# Side-chain replacements in a minibinder designed against rubrerythrin

The target was rubrerythrin from Thermodesulfobacteriota, possibly a single domain of the protein.

Target sequence: MASIFKAADVALAAMEVEQRGKAFYDHLVEVSEDPRTKELFAYLAEEEVAHENTFREMYDRIKDVAMPAWCNEEEFLNYLRSLIDTHTLFVYGDLEVVKEKVKTREDAMRLAMSFEKDSILFFKEMKDFVPESEKKHVEECIEEERSHLRKLTGMR

The site was mostly helical. It combined nonpolar target residues (Leu12, Met15, Ile84, Phe90) with acidic ones (Asp9, Glu16, Asp60) and basic ones (Arg20, Arg56, Arg81), and extended to the N-terminal loop.

Starting binder sequence: SRREKLRSLNRILELLRSGKPDEAMEVIIELSKDPEYSGALIMAFFYVKFGEVEKAKEVVKKLQ

In silico complex, binder last:
Amino acid sequence: MASIFKAADVALAAMEVEQRGKAFYDHLVEVSEDPRTKELFAYLAEEEVAHENTFREMYDRIKDVAMPAWCNEEEFLNYLRSLIDTHTLFVYGDLEVVKEKVKTREDAMRLAMSFEKDSILFFKEMKDFVPESEKKHVEECIEEERSHLRKLTGMR
Amino acid sequence: SRREKLRSLNRILELLRSGKPDEAMEVIIELSKDPEYSGALIMAFFYVKFGEVEKAKEVVKKLQ
């Protein structure tokens, strides 16, 4: 019997995205040879930890908040599942899979840009499901992910 | 405390097998506060929320 879905469940999904992002960037630091590229990935890994903490705190603040009245629970479940199932970090989140798929610097950059884009989409959708008081925190993370994408494309 | 963590993992599996997903999710959330388990257990949590109990069990079993 499925539990009632809550706004906090989206924050939990966001935490998982950030945890996988940190692991991915830590791996990229390890395998990169170029000092400037290593420095960027190390910075991005630290940013993922900060974002994870943001969403952990958000979860604690909103864990009892109901989903918005306009939200169809079945539609929400299906969409969240689709976002998770297709998110780069969940598809390639196993470290062994990352090692096999990321052979070159170009592979690393392409995959990094892909998951930054997927994260932006996820957080933009997330914003509609959290209370008004939390939207600014989500917006800050969105803008930071946009900055990450710009840094990655500028480094190519 | 590793022994305590393994007991919690077994409790999660027992609750899922017994058709008590809400209680299982409570144990999952508490254990997910441990960084060693949090990523996997958050996925198990969502599998339970999605009604995919067998996938949730698979995730938890891999942590043992």

This 64-residue minibinder, the initial lead, had no reliably modelled position on the target. All structures and outcomes were computed, and no binding was measured. Each candidate was made from the current lead and compared with it.

## Candidate 1: Phe50 to Trp

Binder Phe50, in helix 3, had no assignable contacts in the undocked starting design. With Trp, predicted affinity was higher, and this candidate became the current lead. Trp50 lay against target Leu77, Arg81 and Ile84, where its broad ring probably covered enough nonpolar surface to anchor the binder.

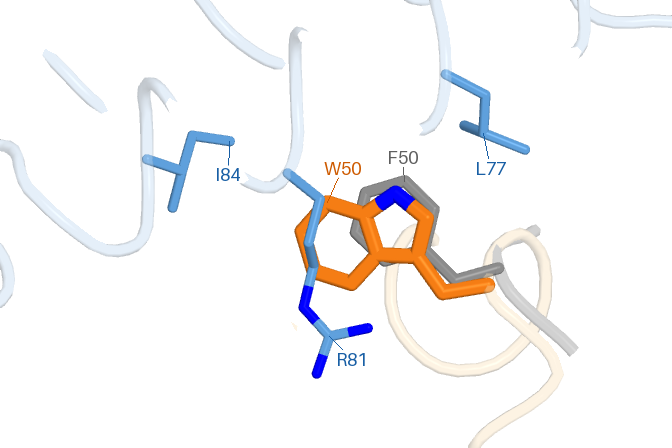
Phe50 to Trp near target Leu77, Arg81 and Ile84, with the old side chain gray, the new one orange and target residues blue. In every panel, a dashed line is a polar contact in that particular model; the text counts only contacts that most of the models share.

## Candidate 2: Ile42 to Phe, Phe45 to Arg and Lys49 to Asn

In helix 3, binder Ile42 touched target Leu12, Met15 and Glu16, and Phe45 touched Asp9 and Leu12. Binder Lys49 formed a salt bridge with target Asp9 and hydrogen bonds to Ser3 and the Ile4 backbone. Predicted affinity fell sharply, and the candidate was discarded. No dependable binding arrangement remained. Altered packing or the missing salt bridge could have been responsible.

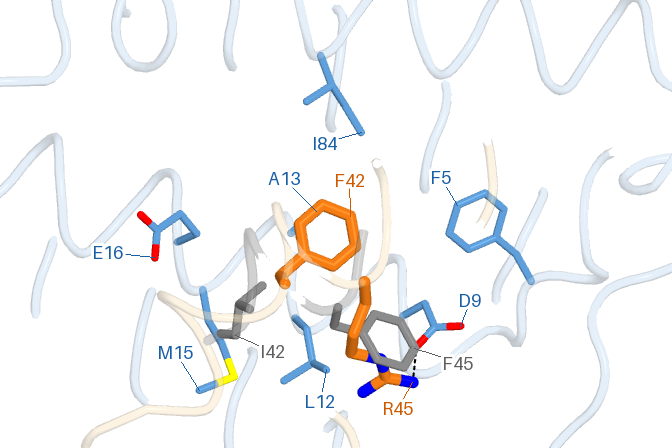
Ile42 to Phe and Phe45 to Arg near target Asp9, Leu12, Met15 and Glu16.

## Candidate 3: Trp50 to Asn

Binder Trp50 rested on target Leu77, Arg81 and Ile84. Asn gave much lower predicted affinity, so Trp stayed. The binder no longer docked convincingly, presumably because a small polar amide could not cover this patch.

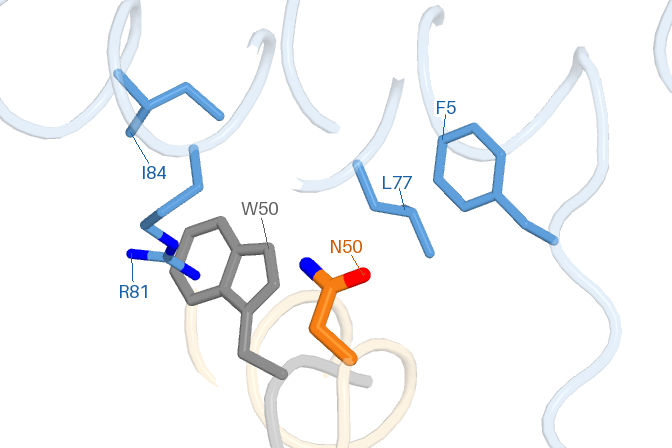
Trp50 to Asn near target Leu77, Arg81 and Ile84.

## Candidate 4: Lys33 to Arg

Binder Lys33, in helix 2, made no consistent target contact. Arg raised predicted affinity and was carried forward. It formed a salt bridge with target Asp60, despite the nearby positive charge of target Arg56. Its longer reach and planar guanidinium group probably made that pairing easier.

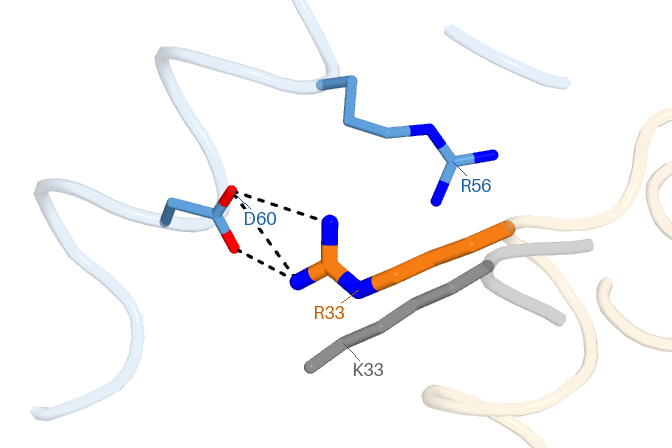
Lys33 to Arg near target Arg56 and Asp60.

## Candidate 5: Arg33 to Tyr and Lys49 to Arg

Binder Arg33 paired with target Asp60, while binder Lys49 engaged target Asp9 and the Ile4 backbone. Predicted affinity was lower, and neither replacement was kept. Tyr33 leaned on target Arg56 and hydrogen-bonded to Asp60. Arg49 preserved the lysine's interactions and also touched target Phe5. The lost charge pair at position 33 was a plausible cause, though not tested separately.

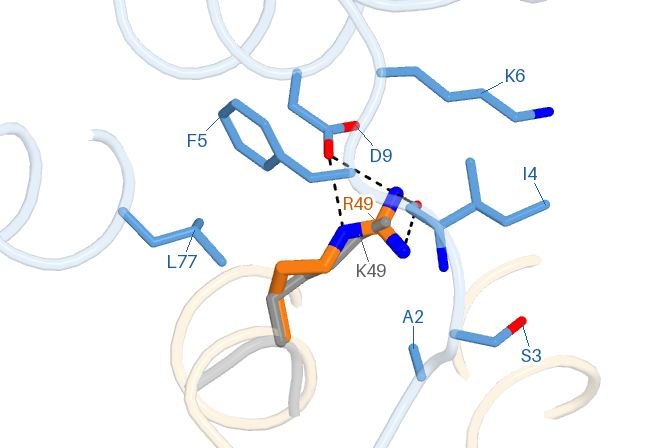
Lys49 to Arg near target Ile4, Phe5 and Asp9.

## Candidate 6: Ile29 to Val

Binder Ile29, in helix 2, contacted target Leu12 and Tyr59. Predicted affinity was essentially unchanged, and the current lead stood. The shorter Val touched only Tyr59, suggesting that the extra methyl group contributed little.

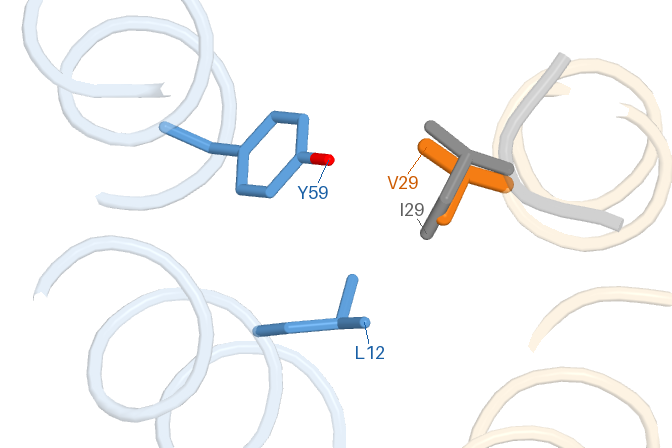
Ile29 to Val near target Leu12 and Tyr59.

## Candidate 7: Met43 to Lys and Trp50 to Phe

Binder Met43, in helix 3, lay against target Glu16 and Phe90. Binder Trp50 covered its usual patch and hydrogen-bonded to the target Leu77 backbone. Together, the replacements lowered predicted affinity greatly and were rejected. The binder's placement became uncertain, and this candidate alone could not apportion the loss.

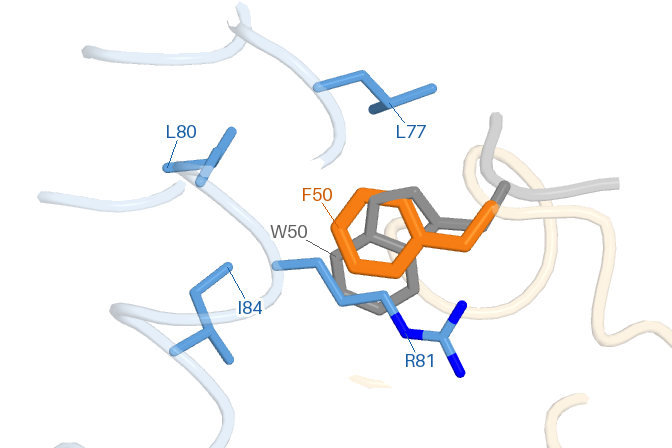
Trp50 to Phe near target Leu77, Leu80, Arg81 and Ile84.

## Candidate 8: Trp50 to Phe

Here binder Trp50, which touched target Leu77, Arg81 and Ile84, was replaced on its own. Predicted affinity was lower, and Trp was retained. Phe50 still met Leu77 and Arg81 but missed Ile84 and, lacking an indole NH, lost the backbone hydrogen bond. Both losses probably mattered. The milder decline implied that Lys43 had added to the previous candidate's loss.

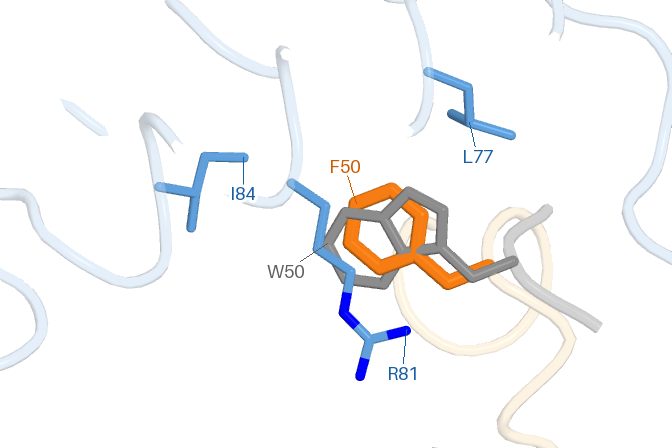
Trp50 to Phe near target Leu77, Arg81 and Ile84.

## Candidate 9: Ser32 to Gly

Binder Ser32, in helix 2, hydrogen-bonded through its backbone to target Arg56. A large drop in predicted affinity ruled out Gly. The new residue made no lasting target contact. Glycine has the same backbone bonding groups, so its flexibility may have disturbed the local helix geometry.

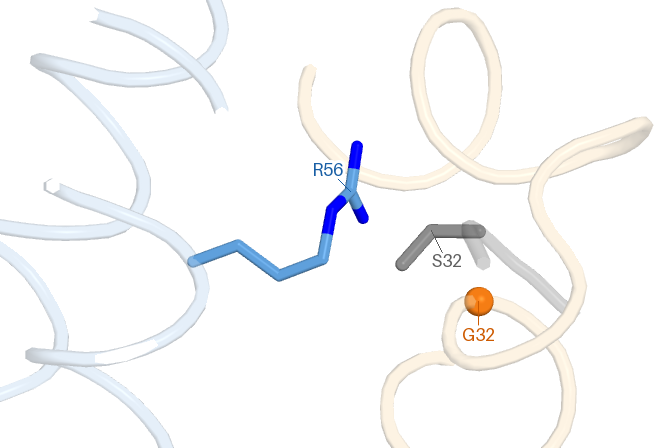
Ser32 to Gly near target Arg56.

## Candidate 10: Asp22 to Glu

Binder Asp22, in helix 2, touched target Ala2. Glu left predicted affinity about level and was not adopted. It hydrogen-bonded to target Ser3 instead, apparently an even exchange at the edge of the site.

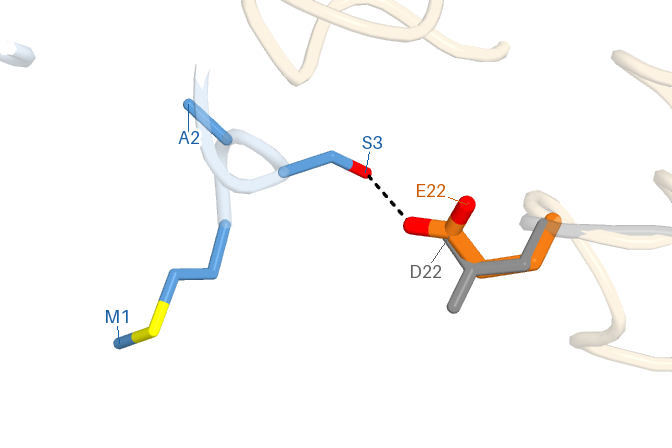
Asp22 to Glu near target Met1, Ala2 and Ser3.

## Candidate 11: Pro21 to Phe, Ile29 to Val and Met43 to Arg

Binder Pro21, in helix 2, had no regular target partner. Binder Ile29 touched target Leu12 and Tyr59, and binder Met43 touched target Glu16 and Phe90. Predicted affinity rose, and all three replacements entered the current lead.

Phe21 made no consistent contact, Val29 kept Tyr59, and Arg43 formed a salt bridge with Glu16, close to target Arg20. Binder Ser32 gained a further hydrogen bond to target Arg56, while binder Trp50 lost its bond to Leu77. Val29 had been neutral alone, which pointed to Arg43, Phe21 or the combination.

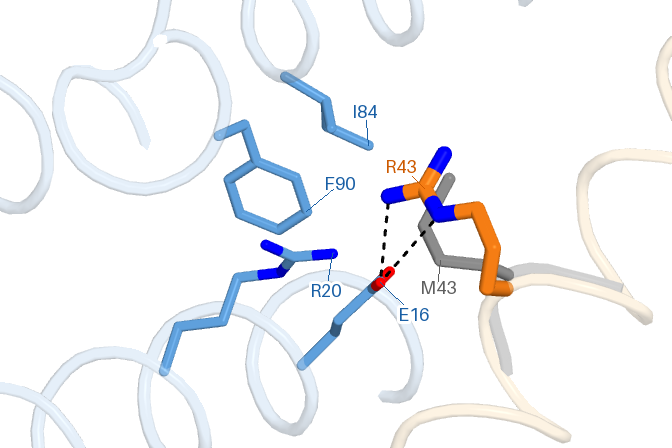
Met43 to Arg near target Glu16, Arg20 and Phe90.

## Candidate 12: Phe46 to Arg

Binder Phe46, in helix 3, sat against target Asp9, Leu12 and Ala13. The Arg candidate had higher predicted affinity and became the current lead. Arg46 lay along target Glu16 and Phe90 and formed a salt bridge with Glu16, although target Arg20 was close. A long aliphatic stem with a charged tip probably suited this mixed surface. Binder Ile42 also gained contact with target Gln19, and the binder Trp50 backbone bonded to target Arg81.

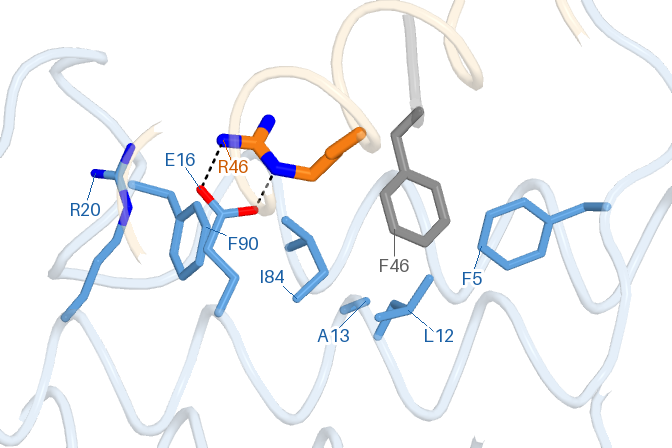
Phe46 to Arg near target Leu12, Glu16, Arg20 and Phe90.

## Candidate 13: Phe21 to Ile and Lys49 to Asp

Binder Phe21 now touched target Ala2. Binder Lys49 bonded to target Ser3 and Ile4, lay against Phe5 and paired with Asp9. Predicted affinity was far lower, leaving the current lead in place. No credible docking remained. Placing a carboxylate beside target Asp9 was the likelier cause, but Ile21 could have contributed.

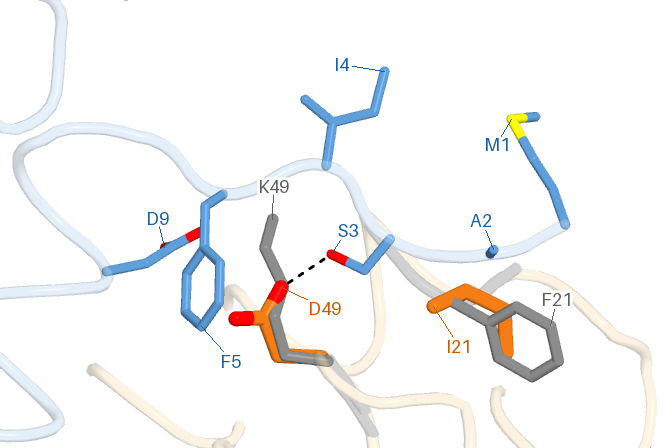
Lys49 to Asp and Phe21 to Ile near target Ala2, Ser3, Ile4, Phe5 and Asp9.

## Candidate 14: Lys49 to Tyr

Binder Lys49, which linked the target's N-terminal loop to Asp9, was next replaced alone. Tyr lowered predicted affinity steeply and was dropped. Its ring met target Ala2 and Phe5, but the salt bridge and hydrogen bonds vanished. This position appeared to need a positive hydrogen-bond donor more than added packing.

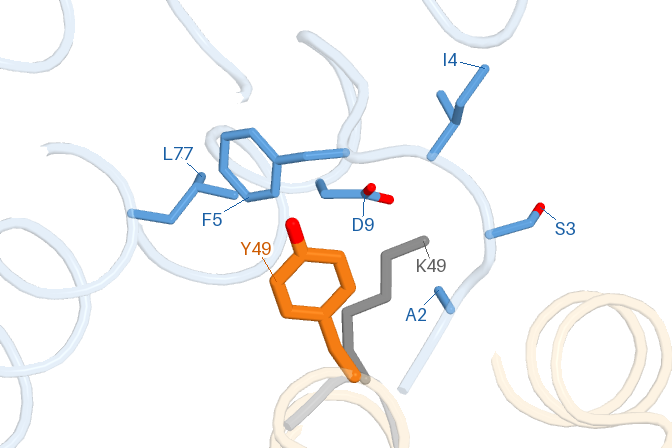
Lys49 to Tyr near target Ala2, Ser3, Ile4, Phe5 and Asp9.

## Candidate 15: Asp22 to Tyr

In the current lead, binder Asp22 hydrogen-bonded to target Ser3. Predicted affinity declined with Tyr, so Asp remained. Tyr22 found no stable partner. Since Glu had been tolerated, a carboxylate probably fitted beside the target's N-terminus better than a bulky ring.

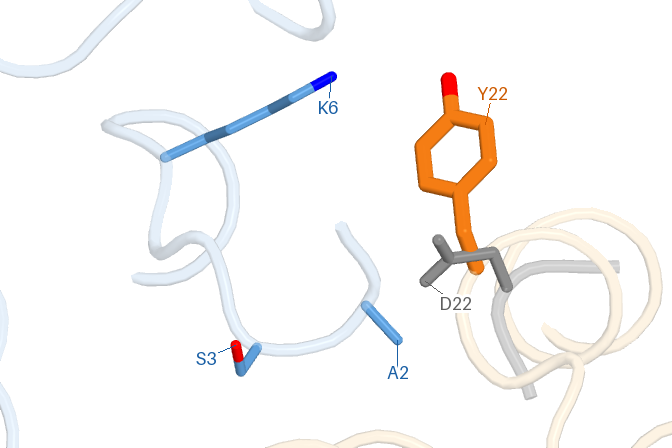
Asp22 to Tyr near target Ala2, Ser3 and Lys6.

## Candidate 16: Lys20 to Arg

Binder Lys20 occupied a loop and did not consistently touch the target. Predicted affinity hardly moved, and Lys was kept. The Arg also stayed clear of the target, as expected for a conservative replacement outside the interface.

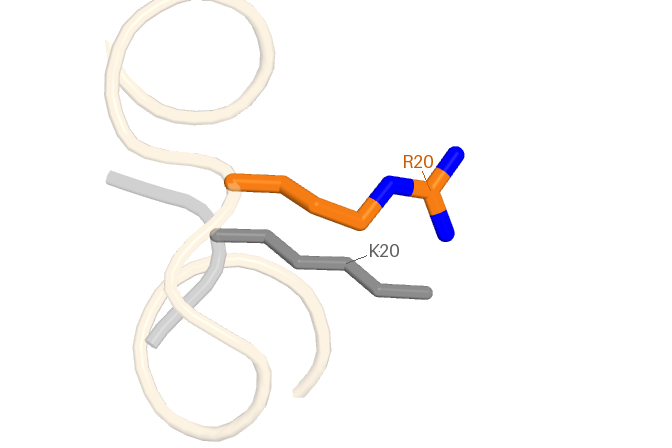
Lys20 to Arg in the binder, with no target residue close enough to be drawn.

## Candidate 17: Gly39 to Asp and Phe45 to Asn

In helix 3, binder Gly39 only grazed target Gln19, while binder Phe45 rested on target Asp9 and Leu12. Predicted affinity was higher, and this candidate became the current lead. Asp39 lay against Gln19 and hydrogen-bonded to it, despite the nearby negative charge of target Glu52. Asn45 scarcely reached Leu12, which binder Val29 now contacted. The new hydrogen bond may have helped, but neither replacement was tested alone.

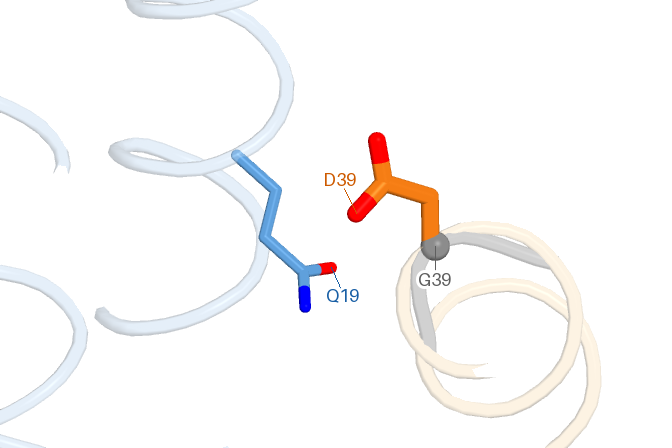
Gly39 to Asp near target Gln19.

## Candidate 18: Ser32 to Leu

Binder Ser32 held target Arg56 through backbone and side-chain hydrogen bonds. With Leu, predicted affinity was much lower, and Ser was retained. Leu32 touched target Leu12 but lost the Arg56 bonds. Binder Ser38 picked up Arg56, yet binder Arg33 lost target Asp60 and binder Val29 lost Leu12. Taken with the Gly result, this suggested that a small polar side chain helped position helix 2.

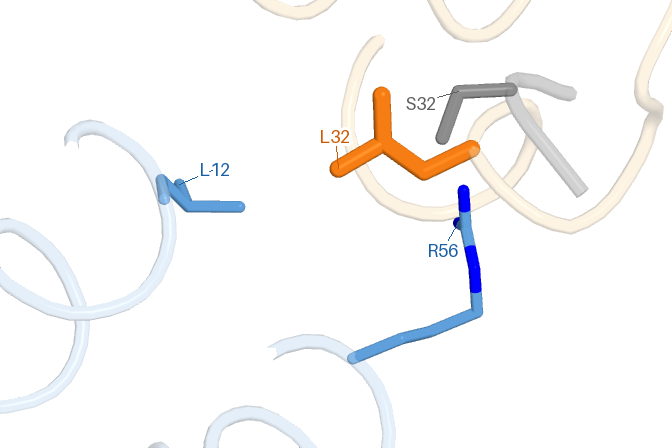
Ser32 to Leu near target Leu12 and Arg56.

## Candidate 19: Arg33 to Leu and Asp39 to Pro

Binder Arg33 paired with target Asp60, and binder Asp39 bonded to target Gln19. Predicted affinity dropped markedly, and both replacements were discarded. Leu33 merely rested on target Arg56, and Pro39 hardly reached Gln19. Binder Ser32 also lost its side-chain bond to Arg56. The missing polar interactions, and possibly proline's constraint on helix 3, were plausible but inseparable causes.

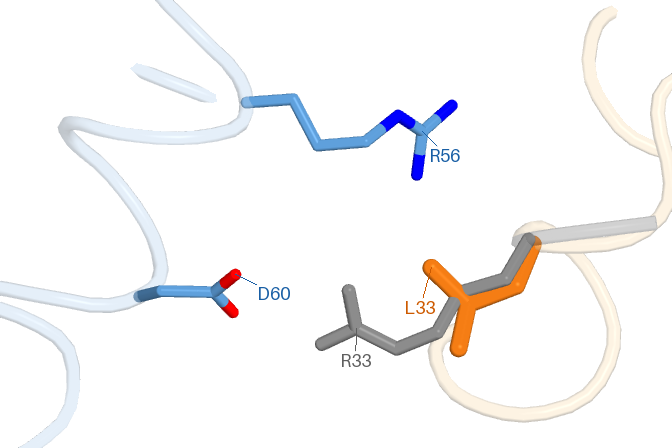
Arg33 to Leu near target Arg56 and Asp60.

## The final design

Candidate 17 was the best design overall, with a confidently modelled interface and far higher predicted affinity than the start. It carried Phe21, Val29, Arg33, Asp39, Arg43, Asn45, Arg46 and Trp50.

Final binder sequence: SRREKLRSLNRILELLRSGKFDEAMEVIVELSRDPEYSDALIRANRYVKWGEVEKAKEVVKKLQ

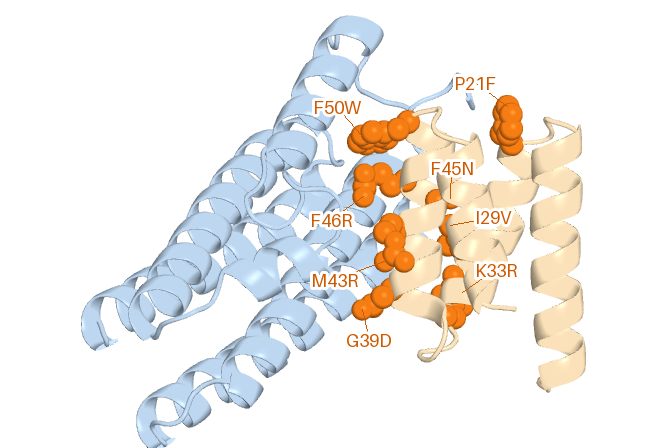
The final complex, with the target pale blue, the binder pale orange and side chains that differ from the start shown as orange spheres.

## What the predictions favored

On binder helix 3, the predictions favored a large aromatic, Trp50, which finally lay against target Phe5 and Arg81. They also favored long, positive side chains facing the target's acids: Lys49 at Asp9 and the N-terminal loop, and Arg46 at Glu16 and Phe90. Binder Ile42 supplied nonpolar contact around target Met15, binder Ser38 and Asp39 bonded to target Gln19, and binder Glu52 paired with target Arg81. Binder Arg43 ended without its salt bridge, so its value was uncertain.

On helix 2, the preferred residues were a small polar Ser32 at target Arg56 and a positive Arg33 at target Asp60. Position 29 accepted Ile or Val against target Tyr59, and position 22 accepted either acid.

The predictions disfavored a smaller side chain at binder position 50, Gly or Leu at 32, and Tyr at 22. Every candidate that removed the positive charge at 33 or 49 also had lower predicted affinity, although only Lys49 to Tyr isolated such a loss. Nonpolar contact gained at the expense of these polar interactions was consistently a poor trade in the models.